Client: What is the target, and how does the starting design sit on it?

Consultant: It is a LuxR family transcriptional regulator from Roseobacteraceae, possibly just one domain. All structures and binding outcomes here come from computation, not measurement.

Client: The target sequence is: MPARSIALVIDAATETLGPVLTALEENGMTVLIAVRPWRDGENESELVEEFGLTQREAEVLVWLSRGKTNRDIADILELSARTVNKHLETVFQKMGADDRTSAAVMADRVLQPLSQ

The starting design, a 70-residue minibinder, is: SLRVKIIAPSYALAREATETMIEAIRRMGYRLIVDRRRNLVIADNLNTGKRLRFRLVRVGDLWNVYVREV

The two are predicted to dock like this:
Amino acid sequence: MPARSIALVIDAATETLGPVLTALEENGMTVLIAVRPWRDGENESELVEEFGLTQREAEVLVWLSRGKTNRDIADILELSARTVNKHLETVFQKMGADDRTSAAVMADRVLQPLSQ
Amino acid sequence: SLRVKIIAPSYALAREATETMIEAIRRMGYRLIVDRRRNLVIADNLNTGKRLRFRLVRVGDLWNVYVREV
Repeated sequence: MPARSIALVIDAATETLGPVLTALEENGMTVLIAVRPWRDGENESELVEEFGLTQREAEVLVWLSRGKTNRDIADILELSARTVNKHLETVFQKMGADDRTSAAVMADRVLQPLSQ
Repeated sequence: SLRVKIIAPSYALAREATETMIEAIRRMGYRLIVDRRRNLVIADNLNTGKRLRFRLVRVGDLWNVYVREV
């Protein structure tokens, strides 16, 4: 793979990206394009975007928002409990959350943009 | 709404791709607001009211740039 290759994953093909794609290619990048629906079920991606989390941190936060315990999360993600605790400390810091409940509520609000 | 994810093999390339995209959208009438503390760039198109958010994140050995209309 060329060292200057990037992948572009987009929700839908749109003409508004044409000038951007041209600029990337003119700047010497090889752009590989995948067009797919940006699924609401990509919960990790929304949390990464909103709170600046790593992928692993977002995975932990998704399960936390679903009411899982740290032990459950460790089992699900095949991590140690110590590693999960470490991730959550960083997650709370990045989110500005004071505690577990606050983090779960904040994550839930991002993951459910329409409330009834 | 527009959602785009750039996946790059290095920080340097991710940053270069971000800067390239920003320059391209500036020519489309966007005004930039940069918040380096949160590793975040906001681009506002004052003529259309569209706003884009850029965020650069490390994911394993790769670097992702998330671009979203907000």

Consultant: The binder's first strand pairs with a target strand through backbone hydrogen bonds to A7, V9 and D11. Its first helix lies against the target's P19, V20, A23, L24 and M29, while its later strands reach the target's acidic E49 and E50.

Client: What does Y66F do, in the binder's fifth strand?

Consultant: Predicted binding is essentially unchanged. Without its hydroxyl, the ring trades the target's V48 and E49 for W38 and S45, and binder R68 loses its salt bridge to target E49. Those contacts seem dispensable. The starting design remains the parent sequence, the best so far, on which each variant is built and against which it is judged.

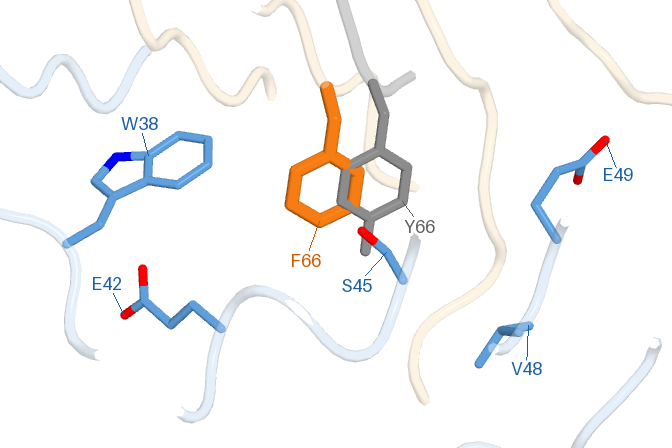
Y66F near target W38, S45, V48 and E49, with the old side chain gray, the new one orange and target residues blue. Dashes in these pictures mark polar contacts in a single prediction; only those that persist from model to model count as bonds in the text.

Client: And L13E, in the first helix?

Consultant: It is expected to hurt, so leucine stays. Leucine rests against the target's R4, I6 and M29, whereas the glutamate variant has no reliable pose. A charge probably suits this largely greasy patch badly, despite the nearby arginine.

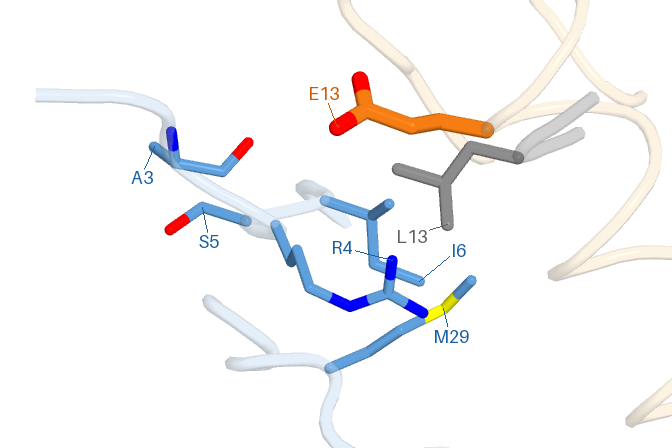
L13E beside target R4, I6 and M29.

Client: What about A17I, a turn further along?

Consultant: This variant is a poorer predicted binder and is dropped. Alanine touches the target's M29; with isoleucine, the binder's placement becomes uncertain. There may be too little room for a branched side chain.

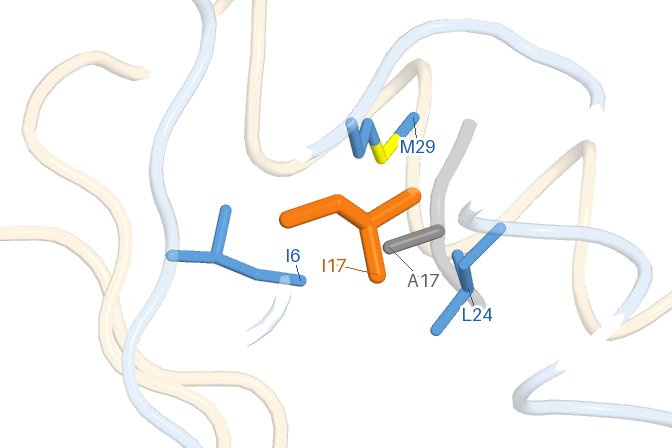
A17I near target I6, L24 and M29.

Client: How does A24V fare, in the same helix?

Consultant: Predicted binding is improved, and this becomes the parent sequence. Alanine touches only the target's V20, while valine also reaches P19. The extra nonpolar coverage plausibly outweighs the contacts that binder V4 and M21 lose with target L17 and L24.

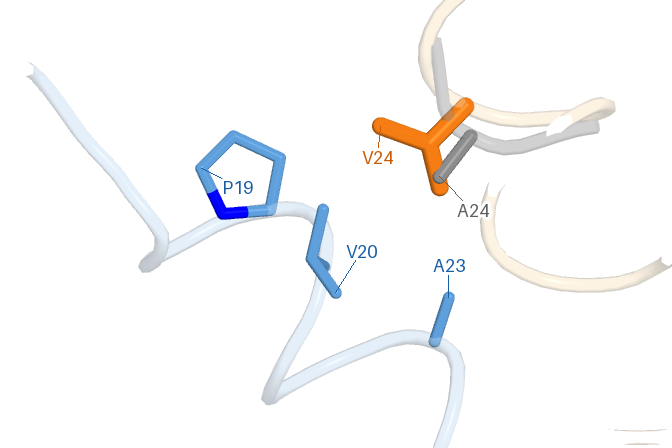
A24V beside target P19, V20 and A23.

Client: What happens with T20I/R55V?

Consultant: The pair is predicted to be helpful, and both are carried forward. In the helix, isoleucine gives up threonine's hydrogen bond to target N27 but packs against A23, L24 and N27, a mostly nonpolar surface. In the fourth strand, valine loses arginine's hydrogen bonds to the backbone of target E49 and E50 and finds no lasting partner here. Neither change can be credited alone.

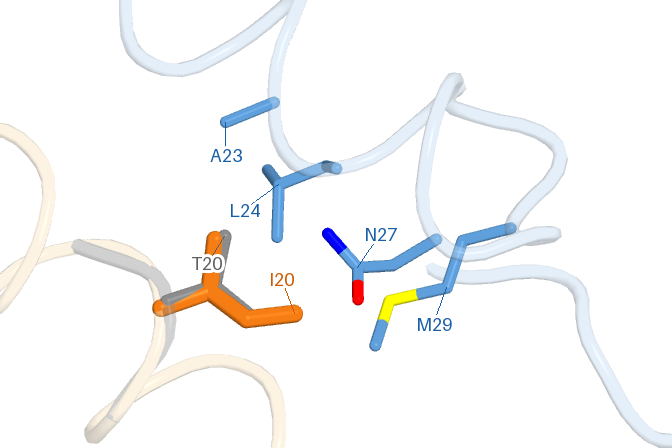
T20I with target A23, L24, N27 and M29.

Client: And I7V/V70I?

Consultant: Predicted binding is reduced, so neither is kept. In the first strand, valine preserves the backbone bond to target A7 but loses isoleucine's packing against it. Binder position 70, at the chain's end, has no stable target contact either way. The lost packing may matter, but the two effects cannot be separated.

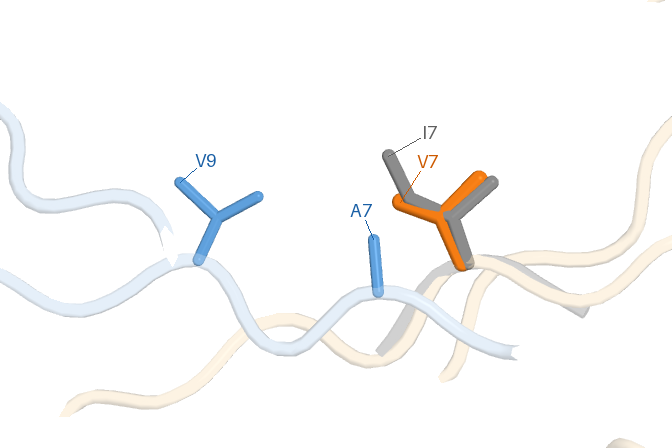
I7V near target A7 and V9, with the old binder overlaid on the new pose.

Client: What does I20H do in the helix?

Consultant: It gives a much poorer predicted binder, and isoleucine stays. Histidine still meets the target's L24 and N27 but loses A23. A flat, polar ring probably fits this surface less well than an aliphatic side chain.

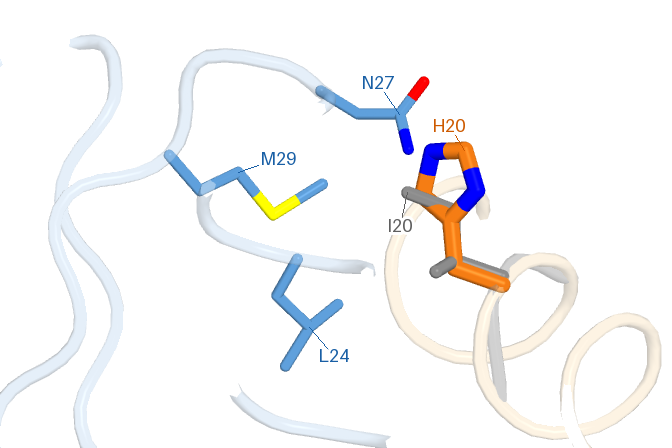
I20H near target L24, N27 and M29, with the old binder overlaid on the new pose.

Client: How about L13F?

Consultant: That is predicted to be very harmful and is discarded. Leucine's fit against the target's R4, I6 and M29 gives way to a complex with no trustworthy pose. Since phenylalanine is also hydrophobic, size and shape appear to matter too.

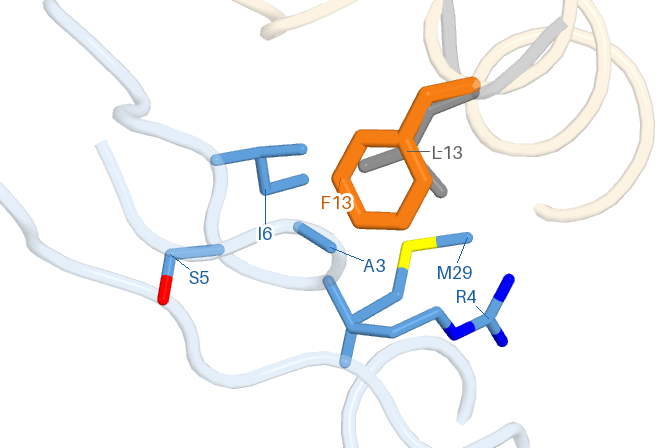
L13F near target R4, I6 and M29, with the variant overlaid on the earlier design's pose.

Client: And R68M, in the fifth strand?

Consultant: It is expected to help, and joins the parent sequence. The arginine by now has no consistent target partner, whereas methionine lies against target W63, and binder Y66 gains contact with target W38. A flexible, nonpolar chain is a plausible match for a tryptophan ring.

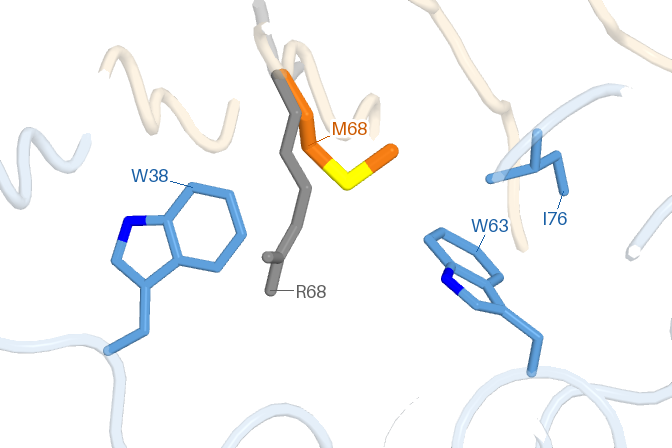
R68M near target W38, W63 and I76, with the old binder overlaid on the new pose.

Client: What comes of R53V, in the fourth strand?

Consultant: Predicted binding is sharply reduced, so arginine stays. Its partners have shifted since the start: it now hydrogen-bonds to the backbone of target D75, packs against I76 and forms a salt bridge with E78. Valine keeps only I76. New salt bridges from binder R37 to target D72 and D75 apparently cannot compensate.

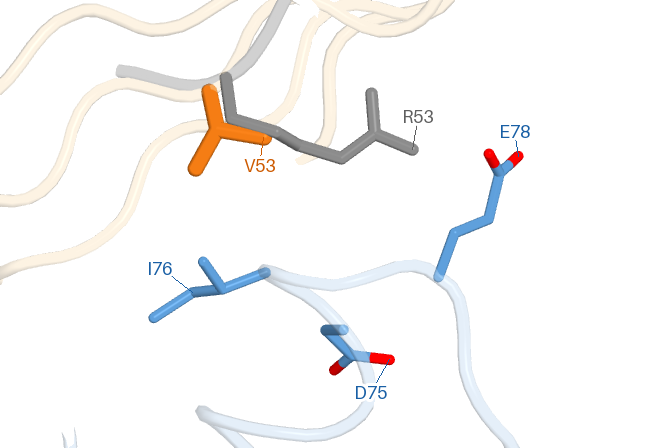
R53V beside target D75, I76 and E78.

Client: What about R3I, in the first strand?

Consultant: It is predicted to be harmless, but offers no gain and is not adopted. Arginine has a backbone bond to target D11, packing against D11 and W38, and a salt bridge with E44. Isoleucine only grazes the target's I10, T14 and W38. New contacts elsewhere, including binder L2 against target W38, may offset the loss.

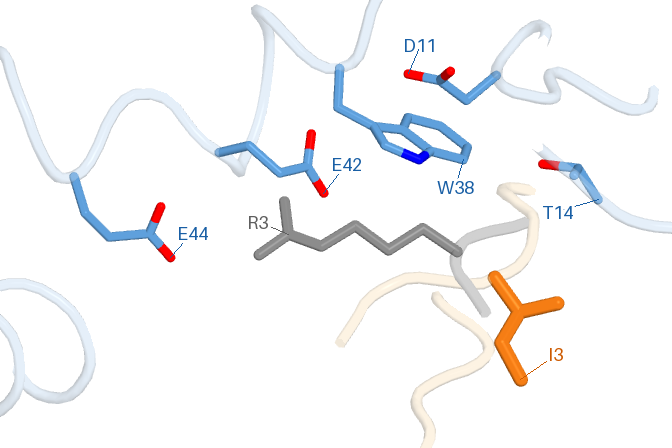
R3I near target D11, T14, W38 and E44.

Client: And S1Q/I6K, in that same strand?

Consultant: Together they are expected to hurt badly, and both are dropped. Serine only brushes target A12, but isoleucine packs against the target's I6 and L8; neither replacement holds a contact. The binder shifts, and its K5 loses the backbone bond to target V9. Putting a charge at a hydrophobic position is the likelier cause, though it is not tested alone.

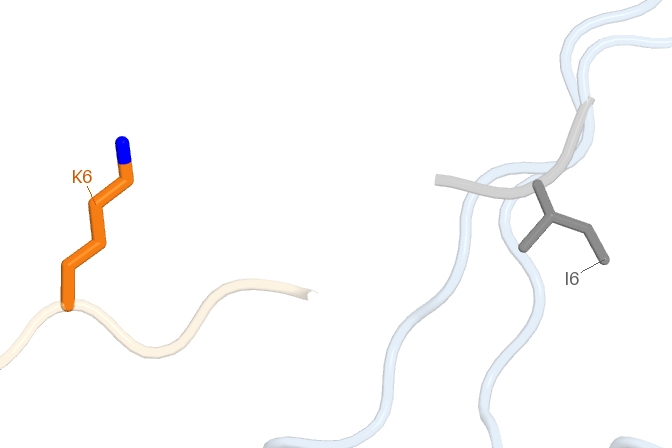
I6K with the old binder overlaid on the new pose, and no target residue near enough to draw.

Client: How does R3K fare?

Consultant: This is a better predicted binder and the new parent sequence. Arginine's contacts with target D11, W38 and E44 give way to a backbone hydrogen bond to T14, while binder L2 gains packing and a backbone bond with target W38. The benefit may come from the strand's tip resettling, since lysine makes no salt bridge.

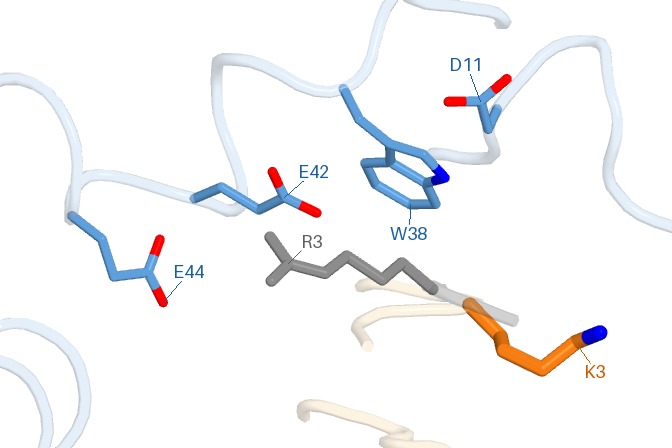
R3K near target D11, W38, E42 and E44.

Client: What does N39G do, in the third strand?

Consultant: It is predicted to be strongly harmful, so asparagine remains. Both residues scarcely reach target K68, so direct contact does not explain it. Glycine may loosen the local backbone: neighboring binder R38 loses its hydrogen bond to target R71. Binder L2 also leaves target W38.

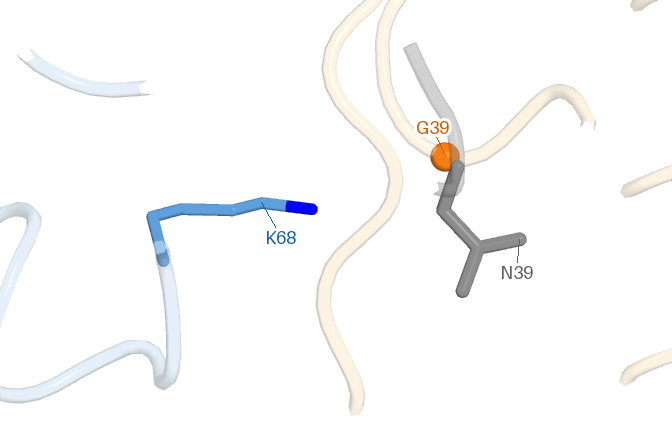
N39G near target K68.

Client: And the reversal V24A?

Consultant: Predicted binding is reduced, and valine is retained. Alanine keeps target V20 but loses P19, and binder L2 and R38 lose hydrogen bonds too. This supports the value of valine's reach in a second sequence background.

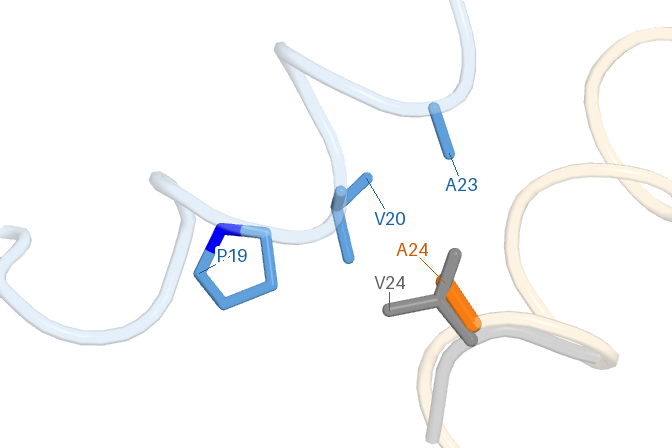
V24A beside target P19, V20 and A23.

Client: What about L13Q?

Consultant: It makes a poorer predicted binder and is set aside. Glutamine hydrogen-bonds to the backbone of target A3 and touches A3 and R4, but loses leucine's contacts with I6 and M29. Taken with glutamate and phenylalanine, this suggests a site suited to a medium-sized aliphatic residue.

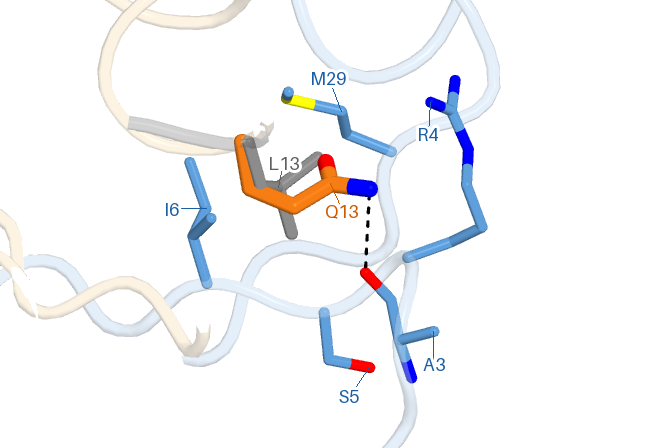
L13Q near target A3, R4, I6 and M29.

Client: And E16T, in the same helix?

Consultant: Predicted binding is greatly reduced, so glutamate stays. Threonine still touches target M29 but cannot form the salt bridge with R4. Binder I6, L13 and A17 also lose hydrophobic contacts, suggesting that the charge pair helps seat the helix.

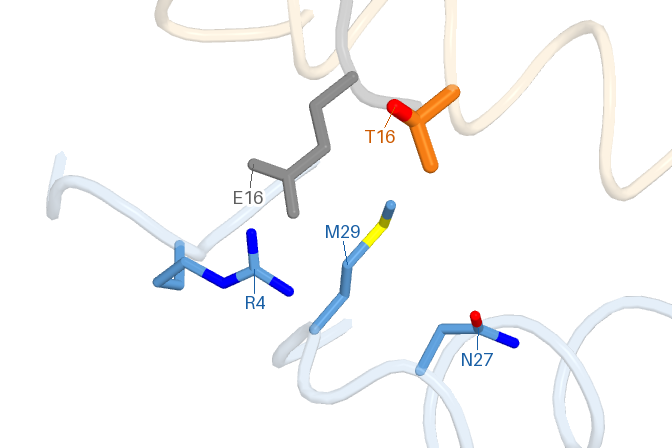
E16T near target R4, N27 and M29.

Client: Which design is best overall?

Consultant: The one carrying R3K/T20I/A24V/R55V/R68M. It is a far better predicted binder than the start, with a confidently modelled interface. Its later strands now meet the target's W63 to E78 region, where binder V55 rests against W63, K68 and I76.

Its sequence is: SLKVKIIAPSYALAREATEIMIEVIRRMGYRLIVDRRRNLVIADNLNTGKRLRFVLVRVGDLWNVYVMEV

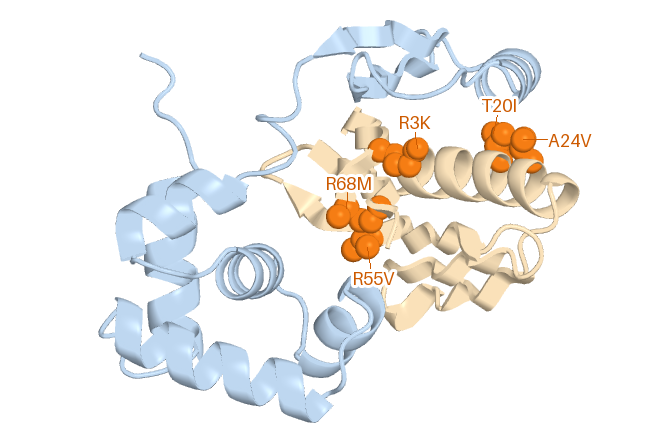
The final complex, with the target pale blue, the binder pale orange and side chains differing from the start as orange spheres.

Client: So what does this target want from a binder?

Consultant: The predictions favor a strand paired with target A7 and V9, with binder I6 against the target's I6 and L8. Beside it, they favor a helix with graded nonpolar side chains: leucine at 13, small alanine at 17, isoleucine at 20 and valine at 24, covering target I6, M29, L24, A23, V20 and P19. Binder E16 and R53 supply opposite charges to target R4 and E78, methionine at 68 suits target W63, and lysine is preferred at 3.

They disfavor polar or aromatic replacements at binder position 13, isoleucine's bulk at 17, histidine at 20, glycine at 39 and probably a charge at 6. Some salt bridges look expendable, but replacing binder E16 or R53 with a short, neutral residue is expected to hurt badly.